Designing a nanobody against a bacterial ATP-binding protein

How does one protein grip a surface that is part helix and part strand, with oily side chains lying among charged ones? Hydrophobic groups gain from being covered, while polar groups need new partners when they lose water. This site on an ATP-binding protein from Corynebacterium argentoratense poses both demands to a nanobody.

Target: MFQSVDIKIGFKDSPRELTVSLSGDRDAVVGQIRGALEGSEQLLNLEDSLGRVYVVRVADISFVEIGTDSSRPVGFSV

Starting nanobody: QVQLVESGGGLVQPGGSLRLSCAASGITSDDYSMGWYRQAPGKQRELVARSILGRPPIYADSVKGRFTISRDNDKSTVYLQMNSLKPEDTAVYYCNILVLDDTGTVIDSSWGQGTQVTVSS

The two are predicted to dock like this:
């Protein structure tokens, strides 16, 4: 079973937004993003669920919206 | 919106000292961290020091032992004490703040306008 978390990245002085679906639980994704933004890394590499890699300059990020964990319904109605 | 006001830059001789200040306003969460970065002409912006709540400060290797970051949480202000300054410390120094909500979402990453530090004999 895959868990995925959608993130939306906003950039300084730009209306551009990047939406990426990352594998993992939400706490892991939160830690990854916070660690990159508070550390010495100049580039953030993000791999989506299709294996596509996005390279983002940390200094250009203005916000990161981190969604809730995404689970596909298994077909049950409760 | 978070606003940052930097001060304390200037011209200093090698071996001298400067203290940078960065005051933040408009913070909407108690969960924030602040740090200093620098950019020399022709180089990319690099981390100098970062103050993270509940964790030891982070320093670039090139400044360890010479620079000290400190923080006044009541005033939302971070300081960078720079001692034993060298010509290679010459750069524009930028303050950065990262503000998170209680779910871990980054609601703001903001930069100051920068303050020039020049170390020249």
């Amino acid at each position: 079973m895959f868990q995925s978390v959608d993130i939306k990245i906003g950039f300084k002085d730009s209306p551009r937004e990047l939406t990426v679906s990352l594998s993992g639980d939400r706490d892991a994704v939160v830690g990854q993003i916070r660690g990159a933004l508070e550390g010495s890394e100049q580039l953030l590499n993000l791999e989506d669920s299709l294996g596509r890699v996005y390279v983002v300059r940390v200094a250009d990020i203005s916000f990161v919206e981190i969604g809730t964990d995404s689970s596909r319904p298994v077909g049950f109605s409760v | 919106q978070v606003q940052l006001v930097e001060s304390g830059g200037g011209l200093v001789q090698p071996g001298g000292s400067l203290r940078l200040s960065c005051a933040a306003s408009g913070i909407t969460s108690d969960d924030y961290s602040m740090g200093w970065y620098r950019q020399a002409p022709g180089k990319q912006r690099e981390l100098v020091a970062r103050s993270i709540l509940g964790r030891p400060p982070i320093y670039a290797d090139s400044v360890k032992g010479r620079f000290t970051i400190s923080r006044d949480n009541d005033k939302s202000t971070v300081y960078l004490q720079m001692n034993s300054l060298k010509p290679e410390d010459t750069a524009v120094y930028y303050c950065n703040i990262l503000v998170l909500d209680d779910t871990g979402t980054v609601i703001d990453s903001s930069w100051g306008q920068g303050t020039q530090v020049t170390v020249s004999s």

Nothing here is measured: the structures are computed, and each mutation's effect is inferred from how a model rates the predicted interface. Numbering runs sequentially along each chain, without an antibody scheme.

At the start, the binder's CDR3 loop runs along target residues S62 to I66. In its other loops, D31 forms a salt bridge with target R34, while S33, R50 and I52 meet target E38. Each variant is compared with the baseline, the best design so far.

1. Problem: What do S109G and S110N do in the binder's CDR3? Solution: They are expected to reduce affinity sharply, and the model cannot place the variant reliably. S109 makes hydrogen bonds to target K12, I61 and S62, whereas S110 only grazes K12. Glycine may loosen this stretch, though the two mutations cannot be separated.

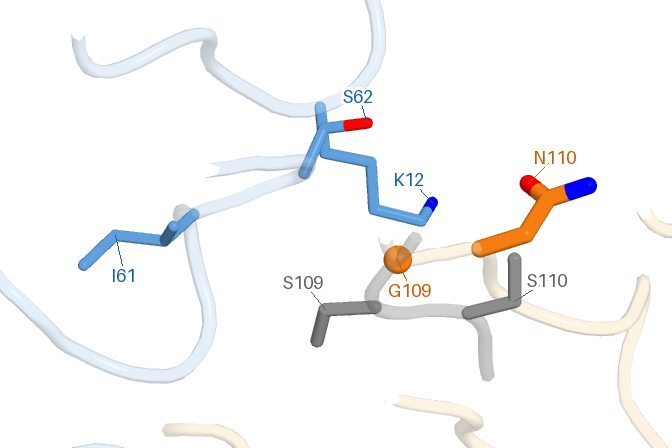
S109G and S110N near target K12, I61 and S62, with old side chains gray, new ones orange and target residues blue. These views use one predicted model apiece and draw its polar contacts as dashes; the description keeps to bonds found in a majority of the models.

2. Problem: How does the binder fare with S33F, G104V and S109L? Solution: It comes out far behind in the prediction, with no dependable binding geometry. Phenylalanine cannot keep S33's hydrogen bond to target E38, and leucine lacks S109's hydroxyl. G104 only brushes target V30 and I66. Any of the three could be responsible.

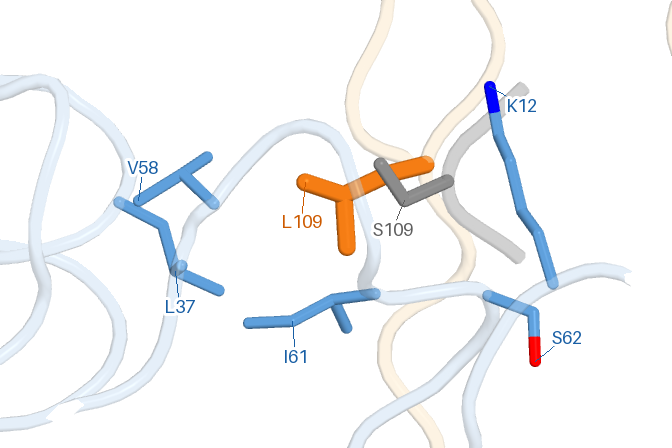
S109L beside target K12, L37, V58, I61 and S62.

3. Problem: What follows from V106Q and D108L in CDR3? Solution: The predicted effect is strongly positive, and this becomes the baseline. V106 lies against target L37 and V64, pairing backbones with V64; Q106 instead hydrogen-bonds to E65. Residue 108 makes only slight contact before and after. Binder I107 now holds the V64 pairing and T105 pairs with target I66, so the strand may have slipped into a better register.

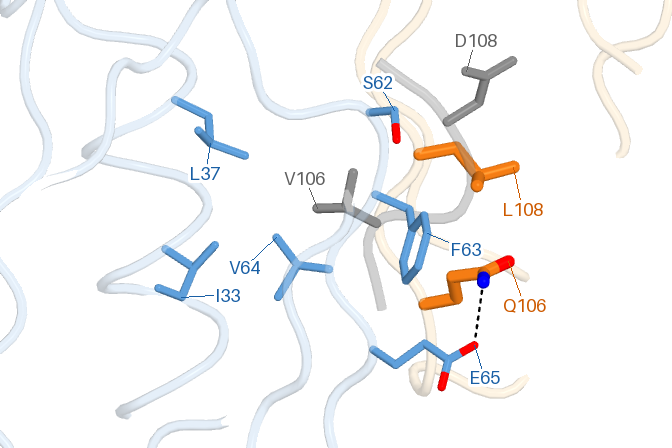
V106Q and D108L with target I33, L37 and S62 to E65.

4. Problem: What about S33H in CDR1, with Q106F and I107L? Solution: This variant is expected to be a much weaker binder, and its placement is uncertain. The mutations alter S33's bond to target E38, remove Q106's bond to E65, and reshape I107, which nestles against target I33 and I66. Their shares of the loss are unknown.

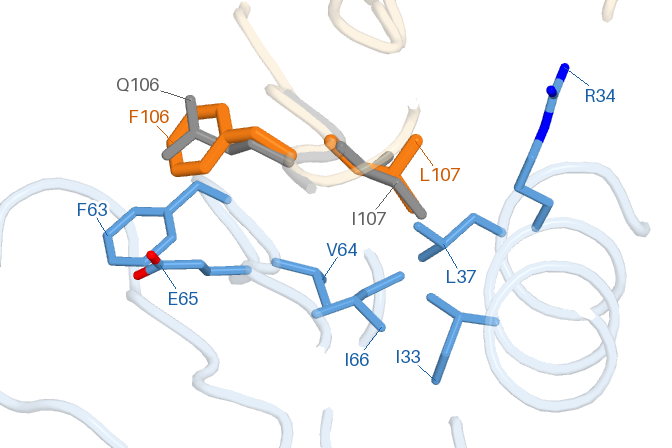
I107L and Q106F among target I33, R34, L37 and F63 to I66.

5. Problem: How do D102E, Q106T and S109A affect CDR3? Solution: The variant comes out behind in the prediction. Residue 102 has no lasting contact in either form. T106 loses the hydrogen bond to target E65, and A109 keeps its backbone pairing with S62 but loses the bond to I61's backbone. Either missing bond could contribute.

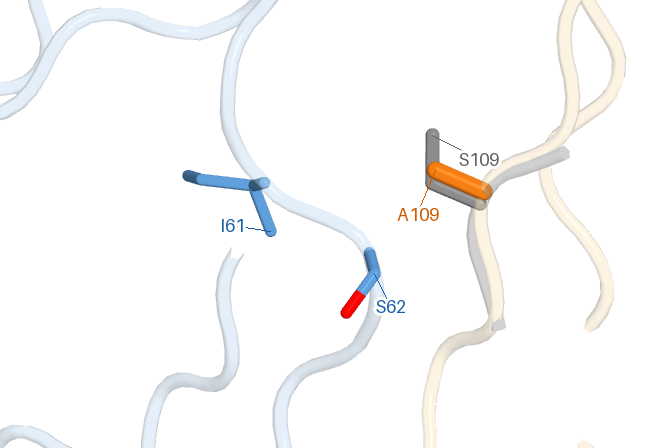
S109A next to target I61 and S62.

6. Problem: And if Q106T comes with D30S and T105S? Solution: The predicted effect is about neutral, and the baseline stays. Binder residue 30 remains free of the target. S105 keeps the pairing with target I66 and adds a hydrogen bond to R26, while T106 again lets go of E65. Either that bond is dispensable or the new one offsets it.

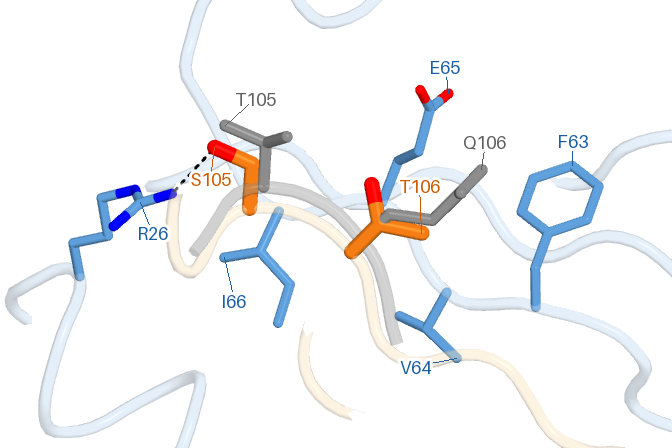
T105S and Q106T with target R26 and F63 to I66.

7. Problem: What does S109W do alone? Solution: It is expected to enhance affinity and is carried forward. Serine bonds to the backbone of target I61. Tryptophan instead rests against L37, V58 and I61 and bonds to V58's backbone, keeping the S62 pairing. Its ring probably suits this spot by covering a hydrophobic patch while offering an NH to a carbonyl.

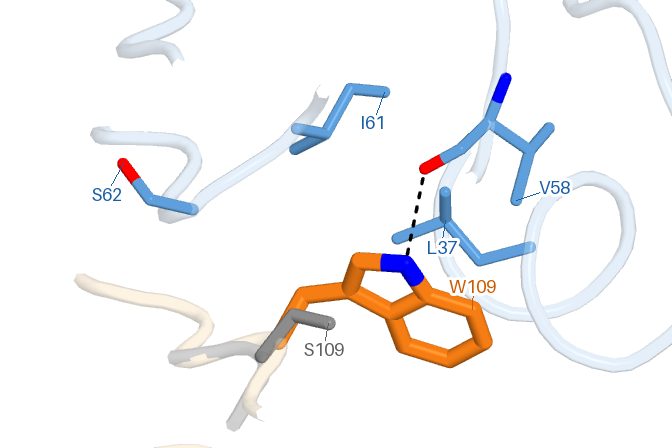
S109W with target L37, V58, I61 and S62.

8. Problem: Where do S33N, Q106N and I107L lead? Solution: The predicted effect is strongly negative. N33 still bonds to target E38, but the shorter N106 loses E65. L107 touches target I33, R34 and I66 without pairing with V64, and binder T105 loses its pairing with I66. The strand appears to be coming away.

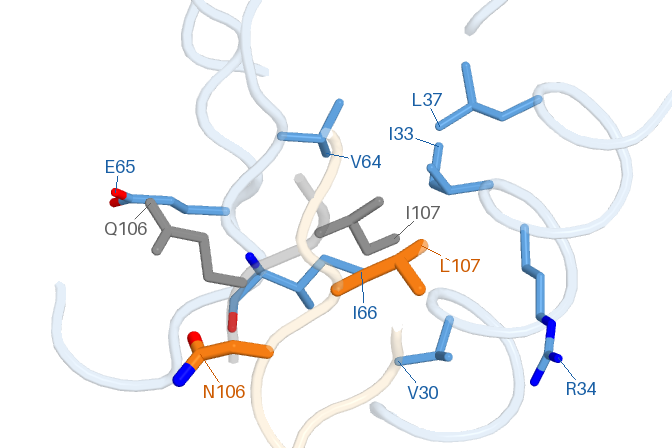
I107L and Q106N near target V30, I33, R34, L37 and V64 to I66.

9. Problem: What is the effect of R50Y in CDR2? Solution: It is expected to reduce affinity greatly. Arginine lies against target E38, which tyrosine hardly reaches. Farther off, binder Q44 leaves target Q42 and binder Q106 leaves E65. A long, positive side chain beside the acidic E38 may help seat the whole nanobody.

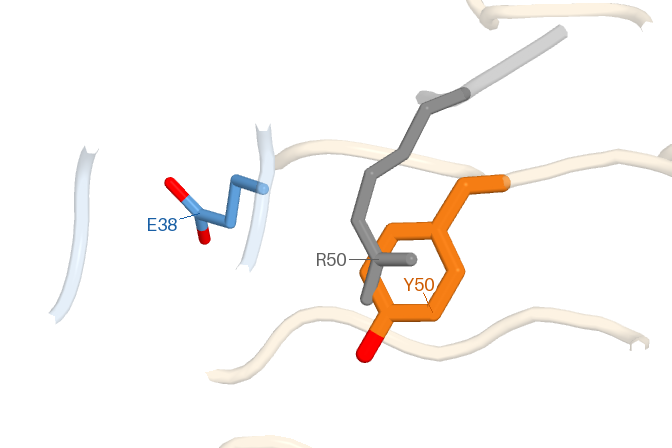
R50Y beside target E38.

10. Problem: How do I107S and W109T compare with the baseline? Solution: They come out far behind in the prediction, which settles on no reliable complex. Small polar side chains replace the two that cover target I33 and I66, and L37, V58 and I61. Lost hydrophobic burial is the likely cause.

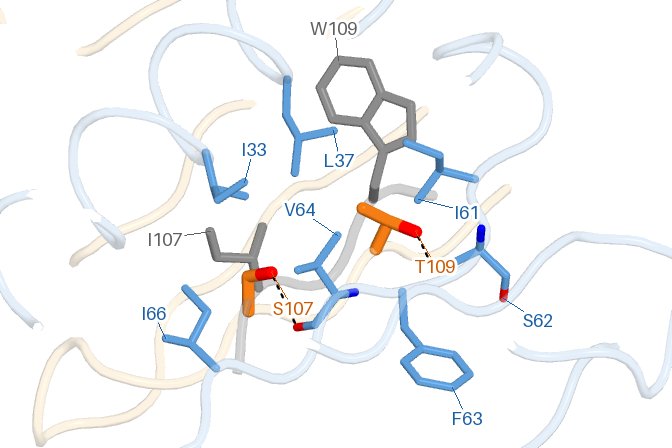
W109T and I107S with target I33, L37, I61 to V64 and I66.

11. Problem: What happens with D31E in CDR1 and R50H in CDR2? Solution: The variant is expected to be a far weaker binder. E31 keeps the salt bridge to target R34. H50 still meets E38 and adds bonds to the L37 and G39 backbones, yet binder contacts with Q42 and the bond to E65 disappear. The resemblance to R50Y suggests that losing arginine is the cost.

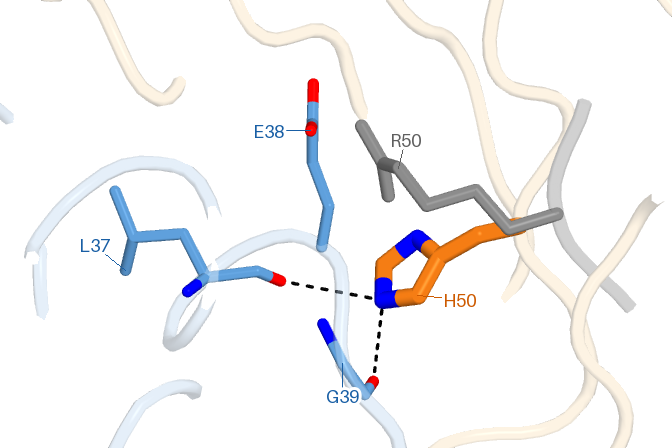
R50H with target L37, E38 and G39.

12. Problem: What does I52R do in CDR2? Solution: Predicted affinity is essentially unchanged, so the baseline stands. Isoleucine touches target E38, while arginine finds no stable partner. A nearby opposite charge does not guarantee a salt bridge, and the old contact seems to matter little.

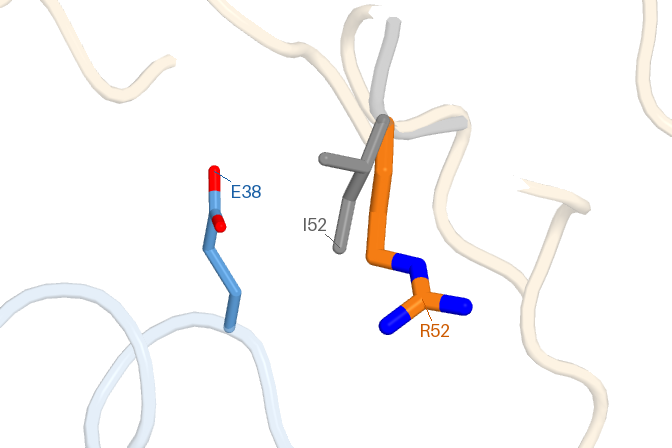
I52R near target E38.

13. Problem: What do Q106N and I107L do with S33 left alone? Solution: Their predicted effect is strongly negative. N106 loses hold of the target, L107 again lacks the pairing with target V64, and binder W109 loses its pairing with S62. S33N is therefore not needed for such a loss. Isoleucine, branched close to the backbone, may favor the strand shape more than leucine does, though I107L is never tested alone.

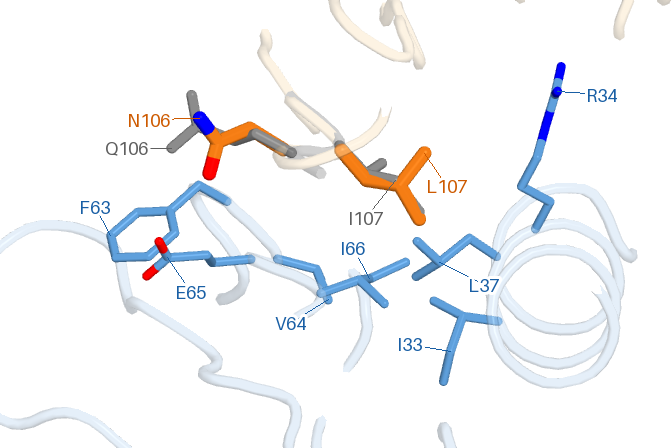
I107L and Q106N with target I33, R34, L37 and F63 to I66.

14. Problem: What comes of I52M, G104R and Q106Y? Solution: Together they come out ahead in the prediction and become the baseline. M52 touches target E38 as isoleucine does. Where glycine only skims the helix, R104 forms a salt bridge with target D27 and a backbone bond to R26. Y106 trades the hydrogen bond to E65 for broader contact with F63 and E65. Both CDR3 mutations plausibly help, but neither is isolated.

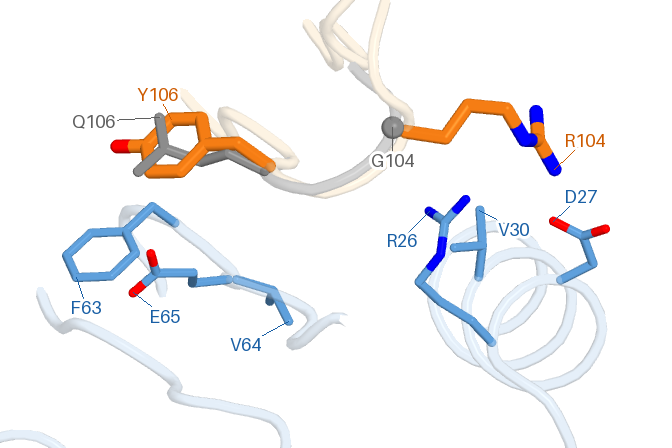
Q106Y and G104R with target R26, D27, V30 and F63 to E65.

15. Problem: How does M52H affect CDR2? Solution: The predicted effect is negligible, and methionine stays. Both side chains lie against target E38, again suggesting a tolerant position.

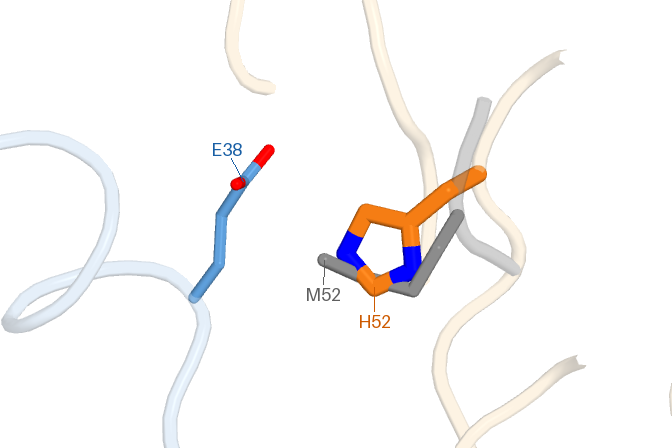
M52H beside target E38.

16. Problem: What results from M52T, R104G and W109P? Solution: They are expected to reduce affinity severely, and no trustworthy arrangement emerges. Glycine cannot form the salt bridge to target D27. Proline lacks both tryptophan's large ring and the backbone NH used in strand pairing, here with target S62. W109P is thus the likeliest cause, since earlier baselines manage with G104 and position 52 appears forgiving.

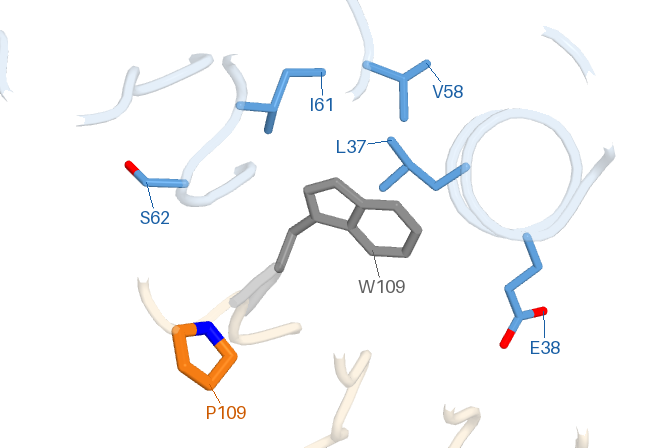
W109P laid onto the earlier design's pose, with target L37, E38, V58, I61 and S62.

The best design overall is variant 14, which differs from the start by I52M, G104R, V106Y, D108L and S109W. Its interface is confidently modelled, and it is expected to be a much stronger binder than the starting nanobody.

Final nanobody: QVQLVESGGGLVQPGGSLRLSCAASGITSDDYSMGWYRQAPGKQRELVARSMLGRPPIYADSVKGRFTISRDNDKSTVYLQMNSLKPEDTAVYYCNILVLDDTRTYILWSWGQGTQVTVSS

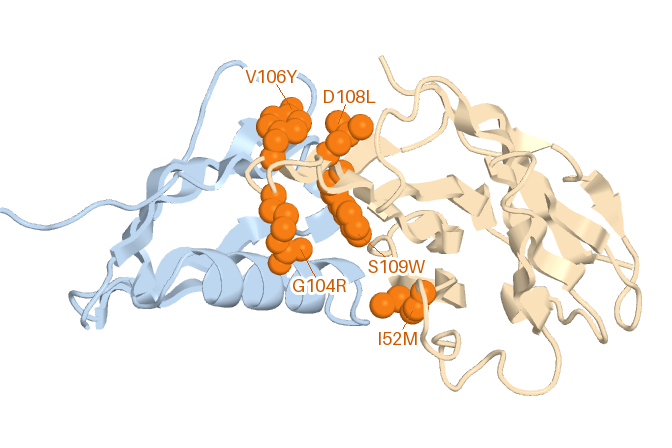
The final complex, with the target pale blue, the binder pale orange and side chains that differ from the start as orange spheres.

What does this target want? The predictions favor a CDR3 that lies along its strand, with the backbones of binder residues 105, 107 and 109 paired to target I66, V64 and S62. They favor isoleucine at 107 and tryptophan at 109 to cover the hydrophobic surface between strand and helices. Tyrosine at 106 against target F63 and E65, and arginine at 104 facing D27, are supported as part of a group.

Elsewhere, the favored designs keep binder R50 and S33 at target E38, D31 at R34, and framework W111 against K12 and A59. Position 52 accepts varied side chains. The predictions argue against tyrosine or histidine at 50, and against combinations that put leucine or serine at 107, or glycine or proline at 109, where the paired strand seems easily disturbed.